# Nanobody substitutions against endoribonuclease YbeY

The target was endoribonuclease YbeY from a Chloroflexota bacterium.

Target sequence: MLRRLVAFAGDVEPTLPAGDWTVTLRLTNDEQIAEIHDRFFGDPTPTDVITFPSGDALTSEEGYFGDIVVSVMTAAENAAAMQHSANREIAFLLLHGLLHLSGYDDATDGDREIMLARQSLILDLFEQAEEPDW

Starting nanobody, numbered sequentially along the chain: QVQLVESGGGLVQAGGSLRLSCAASGITVSTHVMGWYRQAPGKERELVAGILRGSGRTYYADSVKGRFTISRDNAKNTVYLQMNSLKPEDTAVYYCAALSAENPAGYYWGQGTQVTVSS

The two are predicted to dock like this:
């Protein structure tokens, strides 16, 4: 299901490259994501998603885009607050990571609103096209 | 400047067919998600059909599956909606849309074409 979402996002979002590309998704917990957050960003608090661009993105036929790390515990908390499934929230956070890797920024409230709107649009289209079980 | 120009709308009897066309300029239909949306009076604009960039994979609203077909002609930079077995509830203004790369929250929209299905 999440692999289908990544492929779908590539077929929708113009900022993602055409053709074959890969991303690594790591599902983890609040404790481990906080350790990663502290190590790489100097902030020991948990967060919902962290992205690591490849840095030297491969532009070949097998281009590697980066790593996306998601806390399933934070996703479950978010999903409970929004009254939707944890799997849907993980998908939403995965899309957030993909958009960051593709060049979106959420440094300002305005940029964040735009990015979240695009995430919601892609997820809504995915639900209509793929009818996922979440 | 992106422009999407719809044509092919009109009045048709229930059970009939229409083919809508959307001529695009300022974008390439094969590198953008293209779609058809419709809006009936007093209702929200809703997705009818879409075609993904590159692969050309298609998707449809449940209400039109099996009756409508979206397609594109890359040489003419045009998207089509073939509408068969039309019903009165298909009556709406139909809009061509392209997913905007410049405005991540938005679409480029055509001006719309009226489709009226009489019983």
């Amino acid at each position: 299901m999440l692999r289908r979402l990544v492929a779908f996002a590539g077929d929708v979002e113009p900022t993602l490259p055409a053709g074959d590309w890969t991303v690594t998704l790591r599902l983890t917990n609040d404790e481990q994501i906080a350790e990663i957050h502290d190590r790489f960003f100097g902030d020991p608090t948990p967060t919902d998603v962290i992205t690591f661009p490849s840095g030297d993105a491969l532009t070949s036929e097998e281009g590697y885009f980066g790593d996306i790390v998601v806390s399933v515990m934070t996703a479950a908390e978010n999903a409970a607050a929004m009254q939707h499934s944890a799997n849907r929230e993980i998908a939403f956070l995965l899309l957030h990571g993909l958009l960051h890797l593709s060049g979106y920024d959420d440094a300002t409230d305005g940029d964040r609103e735009i990015m979240l709107a695009r995430q919601s649009l892609i997820l809504d289209l995915f639900e209509q096209a793929e009818e996922p079980d979440w | 400047q992106v422009q999407l120009v719809e044509s092919g709308g009109g009045l048709v009897q229930a059970g009939g067919s229409l083919r809508l066309s959307c001529a695009a300029s300022g974008i390439t239909v094969s590198t953008h998600v293209m779609g058809w949306y419709r809006q009936a009076p007093g209702k929200e604009r809703e997705l009818v059909a879409g075609i993904l960039r590159g692969s050309g994979r298609t998707y449809y609203a449940d209400s039109v599956k099996g009756r409508f077909t979206i397609s594109r002609d890359n040489a003419k930079n045009t998207v089509y909606l073939q509408m068969n077995s039309l019903k009165p509830e298909d009556t709406a203004v139909y809009y061509c849309a392209a997913l905007s790369a410049e405005n991540p929250a938005g679409y480029y929209w055509g001006q719309g074409t009226q489709v009226t299905v009489s019983s």

All structures and binding effects described here came from computational prediction, not laboratory measurement.

## 1. Design L52→F/Y107→D

Binder L52 in CDR2 rested against target F8 and D11, and binder Y107 in CDR3 against target L121. Carrying L52→F/Y107→D, the binder was predicted to attach less firmly than the starting design, which remained the best design so far. No reliable binding orientation emerged. Placing a charge beside a leucine may have been unfavorable, but the two effects could not be separated.

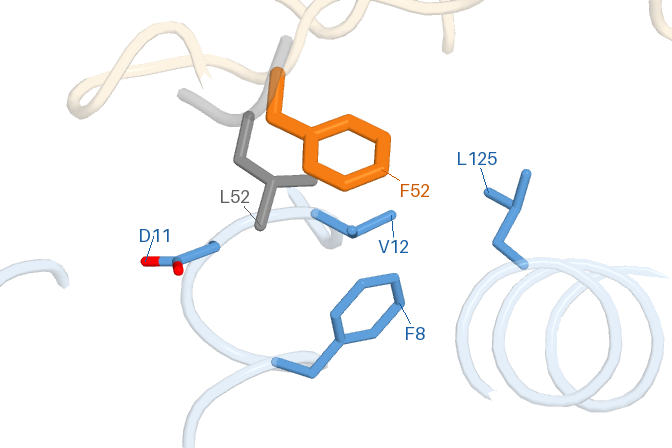
L52→F with target F8, D11, V12 and L125, showing the old side chain in gray, the new one in orange and target residues in blue. Only one of the repeated predictions is pictured each time, with dashes for its possible hydrogen bonds; the discussion ignores those that don't recur across predictions.

## 2. Design Y107→I

This substitution replaced the binder's aromatic ring beside target L121 with a branched aliphatic group. Under Y107→I, predicted affinity moved downward, and Y107 was retained. The binder could not be placed with certainty. Hydrophobicity alone was apparently insufficient here, perhaps because covering L121 required the reach or flat face of tyrosine.

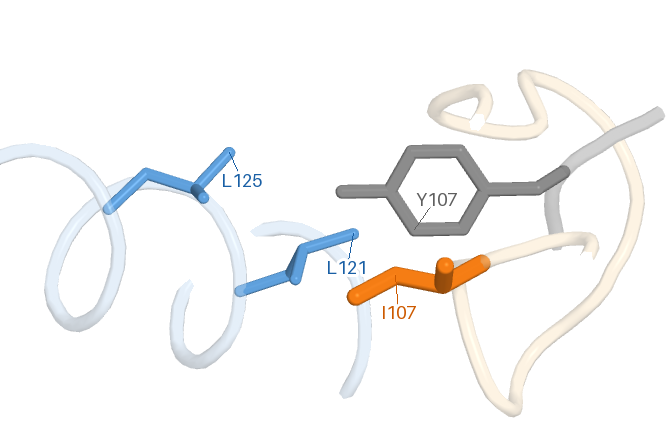
Y107→I with target L121 and L125.

## 3. Design L52→F

Binder L52, in contact with target F8 and D11, was changed to phenylalanine on its own. Given L52→F, the model expected diminished binding, and the starting design stood. The orientation was again uncertain, so no contacts explained the loss, which did not require a change at position 107.

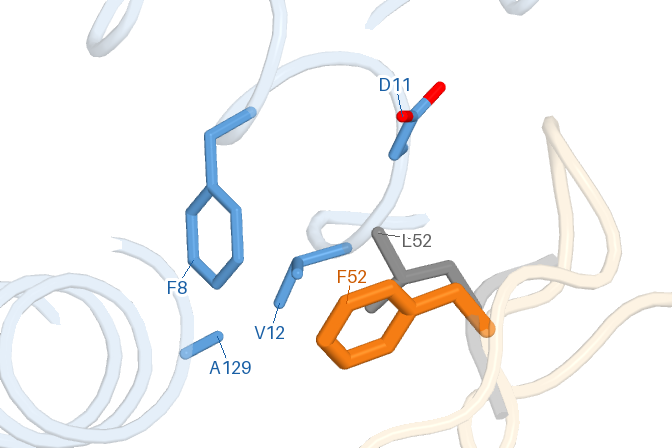
L52→F with target F8, D11, V12 and A129.

## 4. Design G54→N

Binder G54 in CDR2, which had no consistent contact with the target, became asparagine. Carrying G54→N, the binder was predicted to attach more firmly, and this became the best design so far.

N54 hydrogen-bonded to the backbone of target G10 and, through its own backbone, to target D11. Neighboring binder S55 also gained backbone and side-chain hydrogen bonds to D11. The amide probably suited the exposed polar groups of this helical segment and helped settle CDR2 against it.

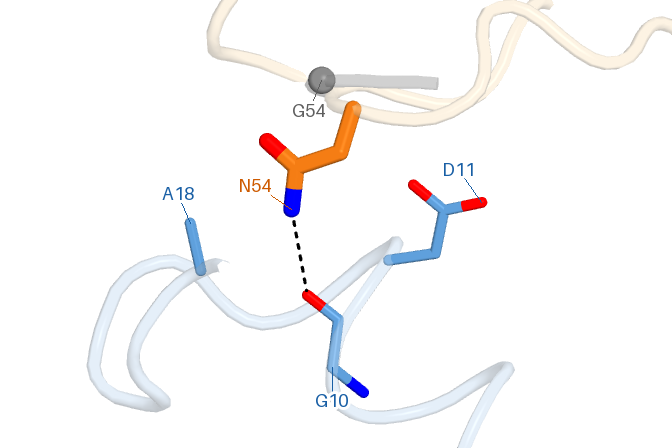
G54→N with target G10, D11 and A18.

## 5. Design L52→F

Phenylalanine again replaced binder L52 beside target F8 and D11, now with N54 present. Under L52→F, predicted affinity moved sharply downward, and the substitution was discarded. No dependable complex was obtained. The added CDR2 hydrogen bonds were evidently not enough to accommodate the ring in this background.

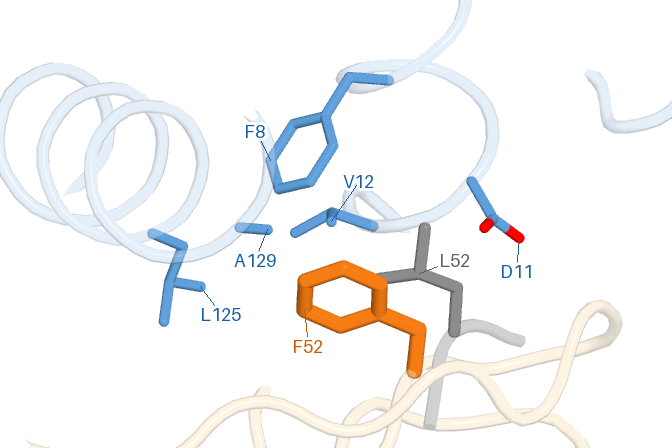
L52→F with target F8, D11, V12, L125 and A129.

## 6. Design Y59→N/L99→M

Binder Y59 in CDR2 lay against target L125 and A129, while binder L99 in CDR3 touched target V12, R118 and L121. Given Y59→N/L99→M, the model expected greatly diminished binding, and neither substitution was kept. The binding mode was unresolved. Either a small polar amide or a flexible, unbranched methionine might have covered these largely nonpolar helical surfaces less well.

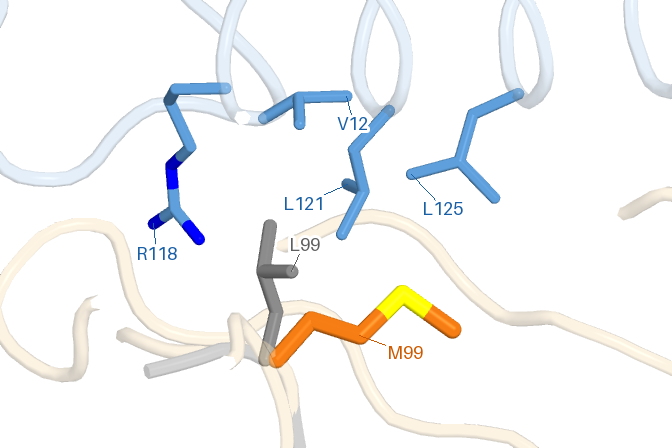
L99→M with target V12, R118, L121 and L125, with the variant superimposed on the earlier design's pose.

## 7. Design V33→F

Binder V33 in CDR1, which contacted only target V12, became phenylalanine. Carrying V33→F, the binder was predicted to attach more firmly, making this the best design so far.

F33 kept the V12 contact and also reached target L125, probably filling hydrophobic space between them that valine could not span. Elsewhere, binder Y59 gained contact with target Q128, and the backbones of binder N103 and P104 hydrogen-bonded to target R118 and Y104, respectively. The salt bridge from binder framework residue K65 to target E131 was lost, suggesting that it was dispensable.

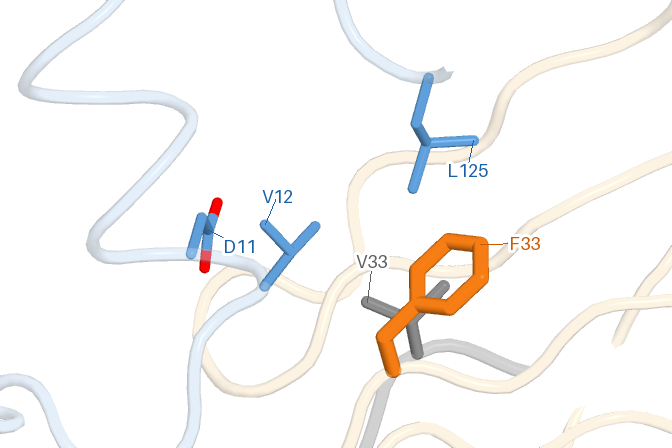
V33→F with target D11, V12 and L125.

## 8. Design L99→D/G106→S

In CDR3, binder L99 sat against target V12, R118 and L121, and binder G106 only grazed R118 and L121. Under L99→D/G106→S, predicted affinity fell steeply, and both substitutions were dropped. The model found no convincing placement. Burying a carboxylate between valine and leucine was plausibly costly despite the nearby arginine, although serine may also have crowded or reshaped the loop.

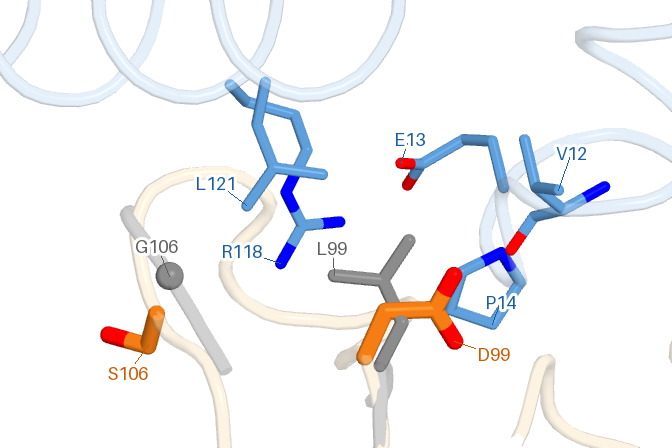
L99→D/G106→S with target V12, E13, P14, R118 and L121, with the variant superimposed on the earlier design's pose.

## 9. Design L52→F/L99→I

With F33 and N54 in place, substitutions were made at binder L52, beside target F8 and D11, and binder L99, beside target V12, R118 and L121. Given L52→F/L99→I, the model expected improved binding, and the pair entered the best design so far.

F52 retained F8 and D11 and added V12, while I99 kept V12 and L121 but no longer touched R118. Binder H32 met target P14 as binder A101 left it, and binder R57 formed a salt bridge to target D11 as binder S55 lost its hydrogen bonds there.

The earlier designs with F52 had all lacked F33 and I99. Since positions 33, 52 and 99 now all touched V12, the ring may have depended on one or both partners to fit. Neither new substitution could be credited alone.

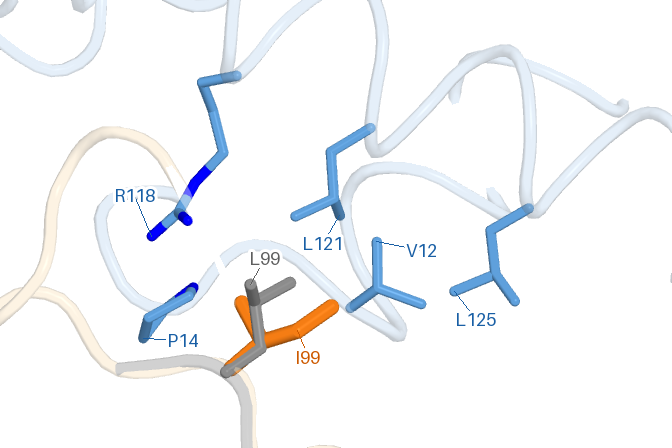
L99→I with target V12, P14, R118, L121 and L125.

## 10. Design R57→K/S100→T

Binder R57 in CDR2 formed salt bridges with target D11 and E130, and the backbone of binder S100 in CDR3 hydrogen-bonded to target R118. Carrying R57→K/S100→T, the binder was predicted to attach about as firmly, and the best design so far was unchanged.

K57 paired only with E130, while T100 preserved the backbone bond. Binder S55 regained a hydrogen bond to D11, and binder framework residue L47 touched target Q128. These gains may have offset the missing salt bridge.

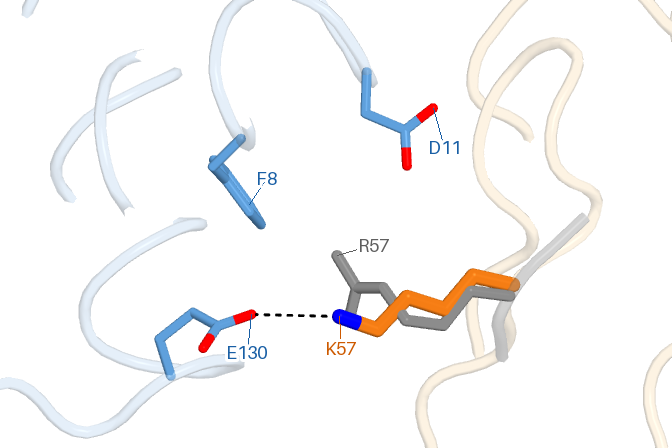
R57→K with target F8, D11 and E130.

## 11. Design F33→W/I99→F

Binder F33 bridged target V12 and L125, and binder I99 bridged target V12 and L121. Under F33→W/I99→F, predicted affinity moved far downward, so F33 and I99 stayed. No trustworthy orientation was found. Enlarging both side chains probably overfilled the space around V12, although either might have been responsible.

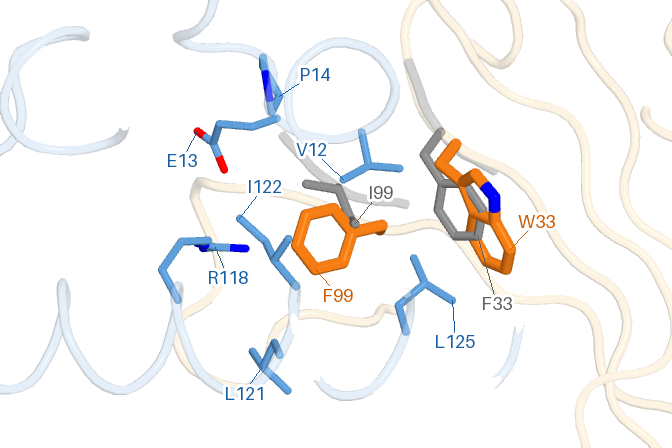
F33→W/I99→F with target V12, P14, R118, L121 and L125.

## 12. Design N54→G/A105→P

Binder N54 hydrogen-bonded to target G10 and D11, and binder A105 in CDR3 lay against target I114. Given N54→G/A105→P, the model expected much weaker binding, and the pair was rejected. The complex was poorly defined. Restoring glycine removed the amide that had helped in design 4, while proline may have distorted a loop that engaged the target through its backbone.

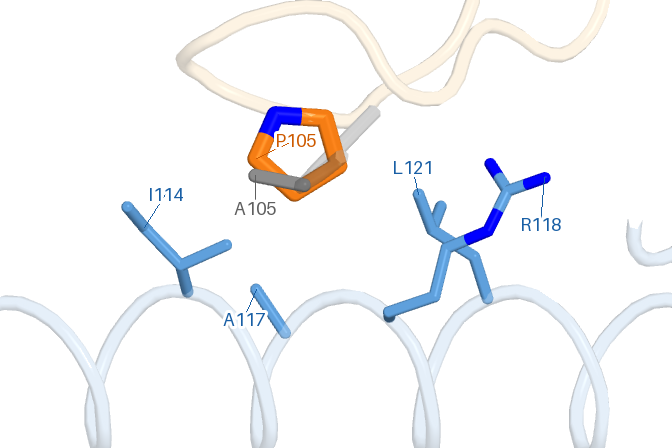
A105→P with target I114, A117, R118 and L121.

## 13. Design F33→M/F52→R

Binder F33 contacted target V12 and L125, and binder F52 contacted target F8, D11 and V12. Carrying F33→M/F52→R, the binder was predicted to attach far less firmly, and both phenylalanines were retained. Its position on the target was uncertain. Removing both rings and introducing a charge probably disrupted the hydrophobic cluster, outweighing any attraction between arginine and D11.

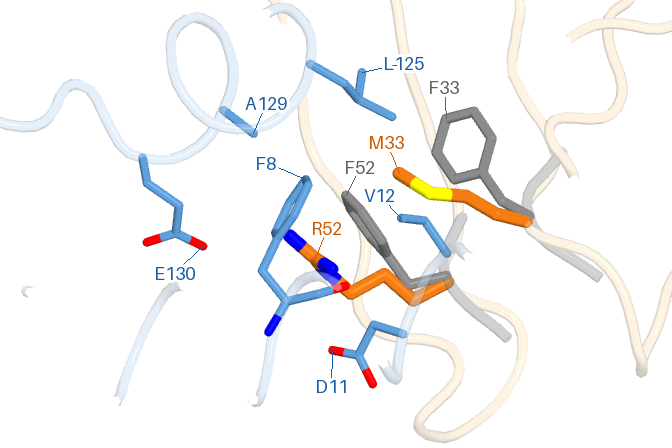
F33→M/F52→R with target F8, D11, V12 and L125, with the variant superimposed on the earlier design's pose.

## 14. Design Y59→H/P104→W

Binder Y59 touched target Q128 and A129. Binder P104 in CDR3 rested on target Y104 and I114, with a backbone hydrogen bond to the former. Under Y59→H/P104→W, predicted affinity dropped substantially, and neither substitution was carried forward.

H59 kept only A129 and W104 only I114, although binder A101 regained target P14. Histidine may have been too short to reach Q128, and tryptophan may have lacked the compact rigidity that held the loop against target Y104.

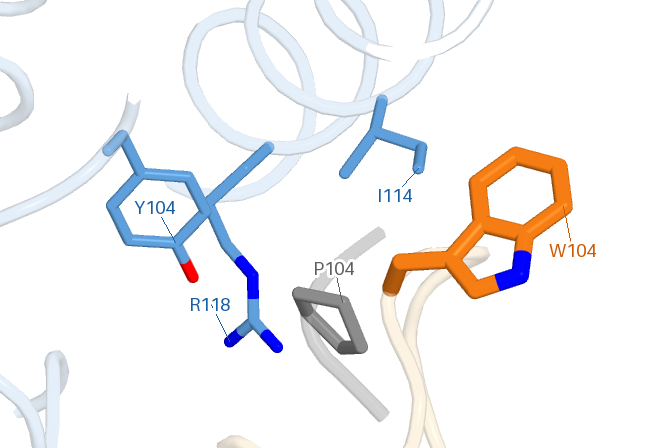
P104→W with target Y104, I114 and R118.

## 15. Design N54→S/A105→T

Binder N54 hydrogen-bonded to target G10 and D11, while binder A105 contacted target I114. Given N54→S/A105→T, the model expected diminished binding, and the best design so far stood.

S54 lost those bonds and merely brushed target A18. T105 touched target A117 as well as I114, but the backbone bonds from binder P104 to target Y104 and from binder G106 to target R118 disappeared. Serine was probably too short to replace asparagine, and branched threonine may have displaced CDR3.

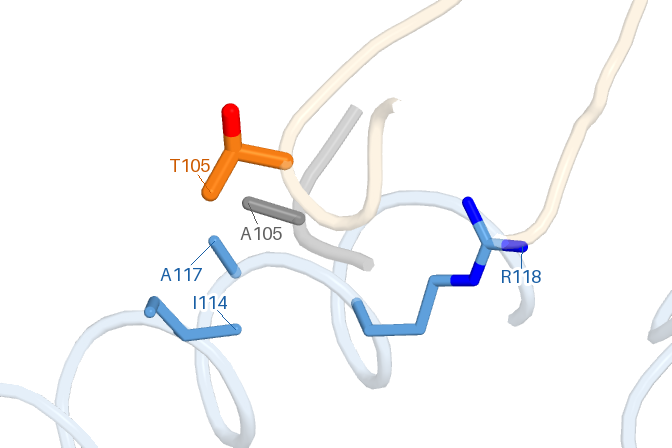
A105→T with target I114, A117 and R118.

## Overall best design

Design 9, carrying V33→F/L52→F/G54→N/L99→I, was the best overall. It was predicted to bind far better than the starting nanobody, with a confidently modelled interface.

Final sequence: QVQLVESGGGLVQAGGSLRLSCAASGITVSTHFMGWYRQAPGKERELVAGIFRNSGRTYYADSVKGRFTISRDNAKNTVYLQMNSLKPEDTAVYYCAAISAENPAGYYWGQGTQVTVSS

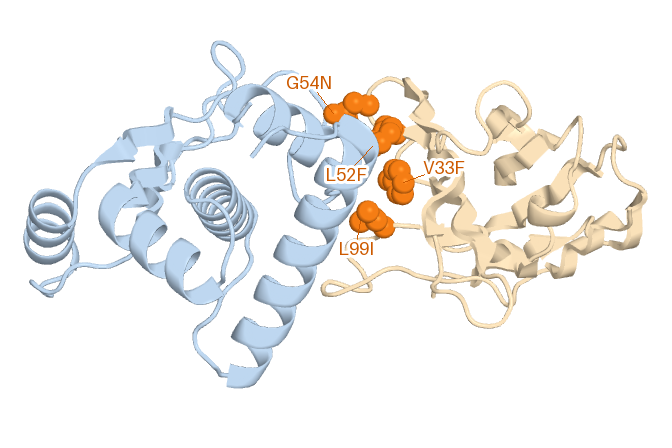
The final complex, with the target in pale blue, the binder in pale orange and side chains differing from the start as orange spheres.

## What the predictions favored

The predictions favored a closely fitted hydrophobic cluster around target V12, with binder F33 extending to target L125, F52 to target F8 and I99 to target L121. F52 was beneficial only in the company of F33 and I99. Designs that introduced charge or still larger rings into this cluster fared poorly.

Beside it, the favored CDR2 was polar. Binder R53 bonded to the target backbone at G10, D11, E13 and L16, although it was never varied. Position 54 preferred an amide facing target G10 and D11, and either arginine or lysine at 57 paired with target E130.

Along the helix bearing target R118, the predictions favored retaining binder Y59 and Y107, together with compact P104, A105 and G106. Backbone hydrogen bonds from binder S100, N103 and G106 engaged R118. Most evidence here came from paired substitutions, but it argued against shortening the tyrosines or adding bulk at binder positions 104 to 106.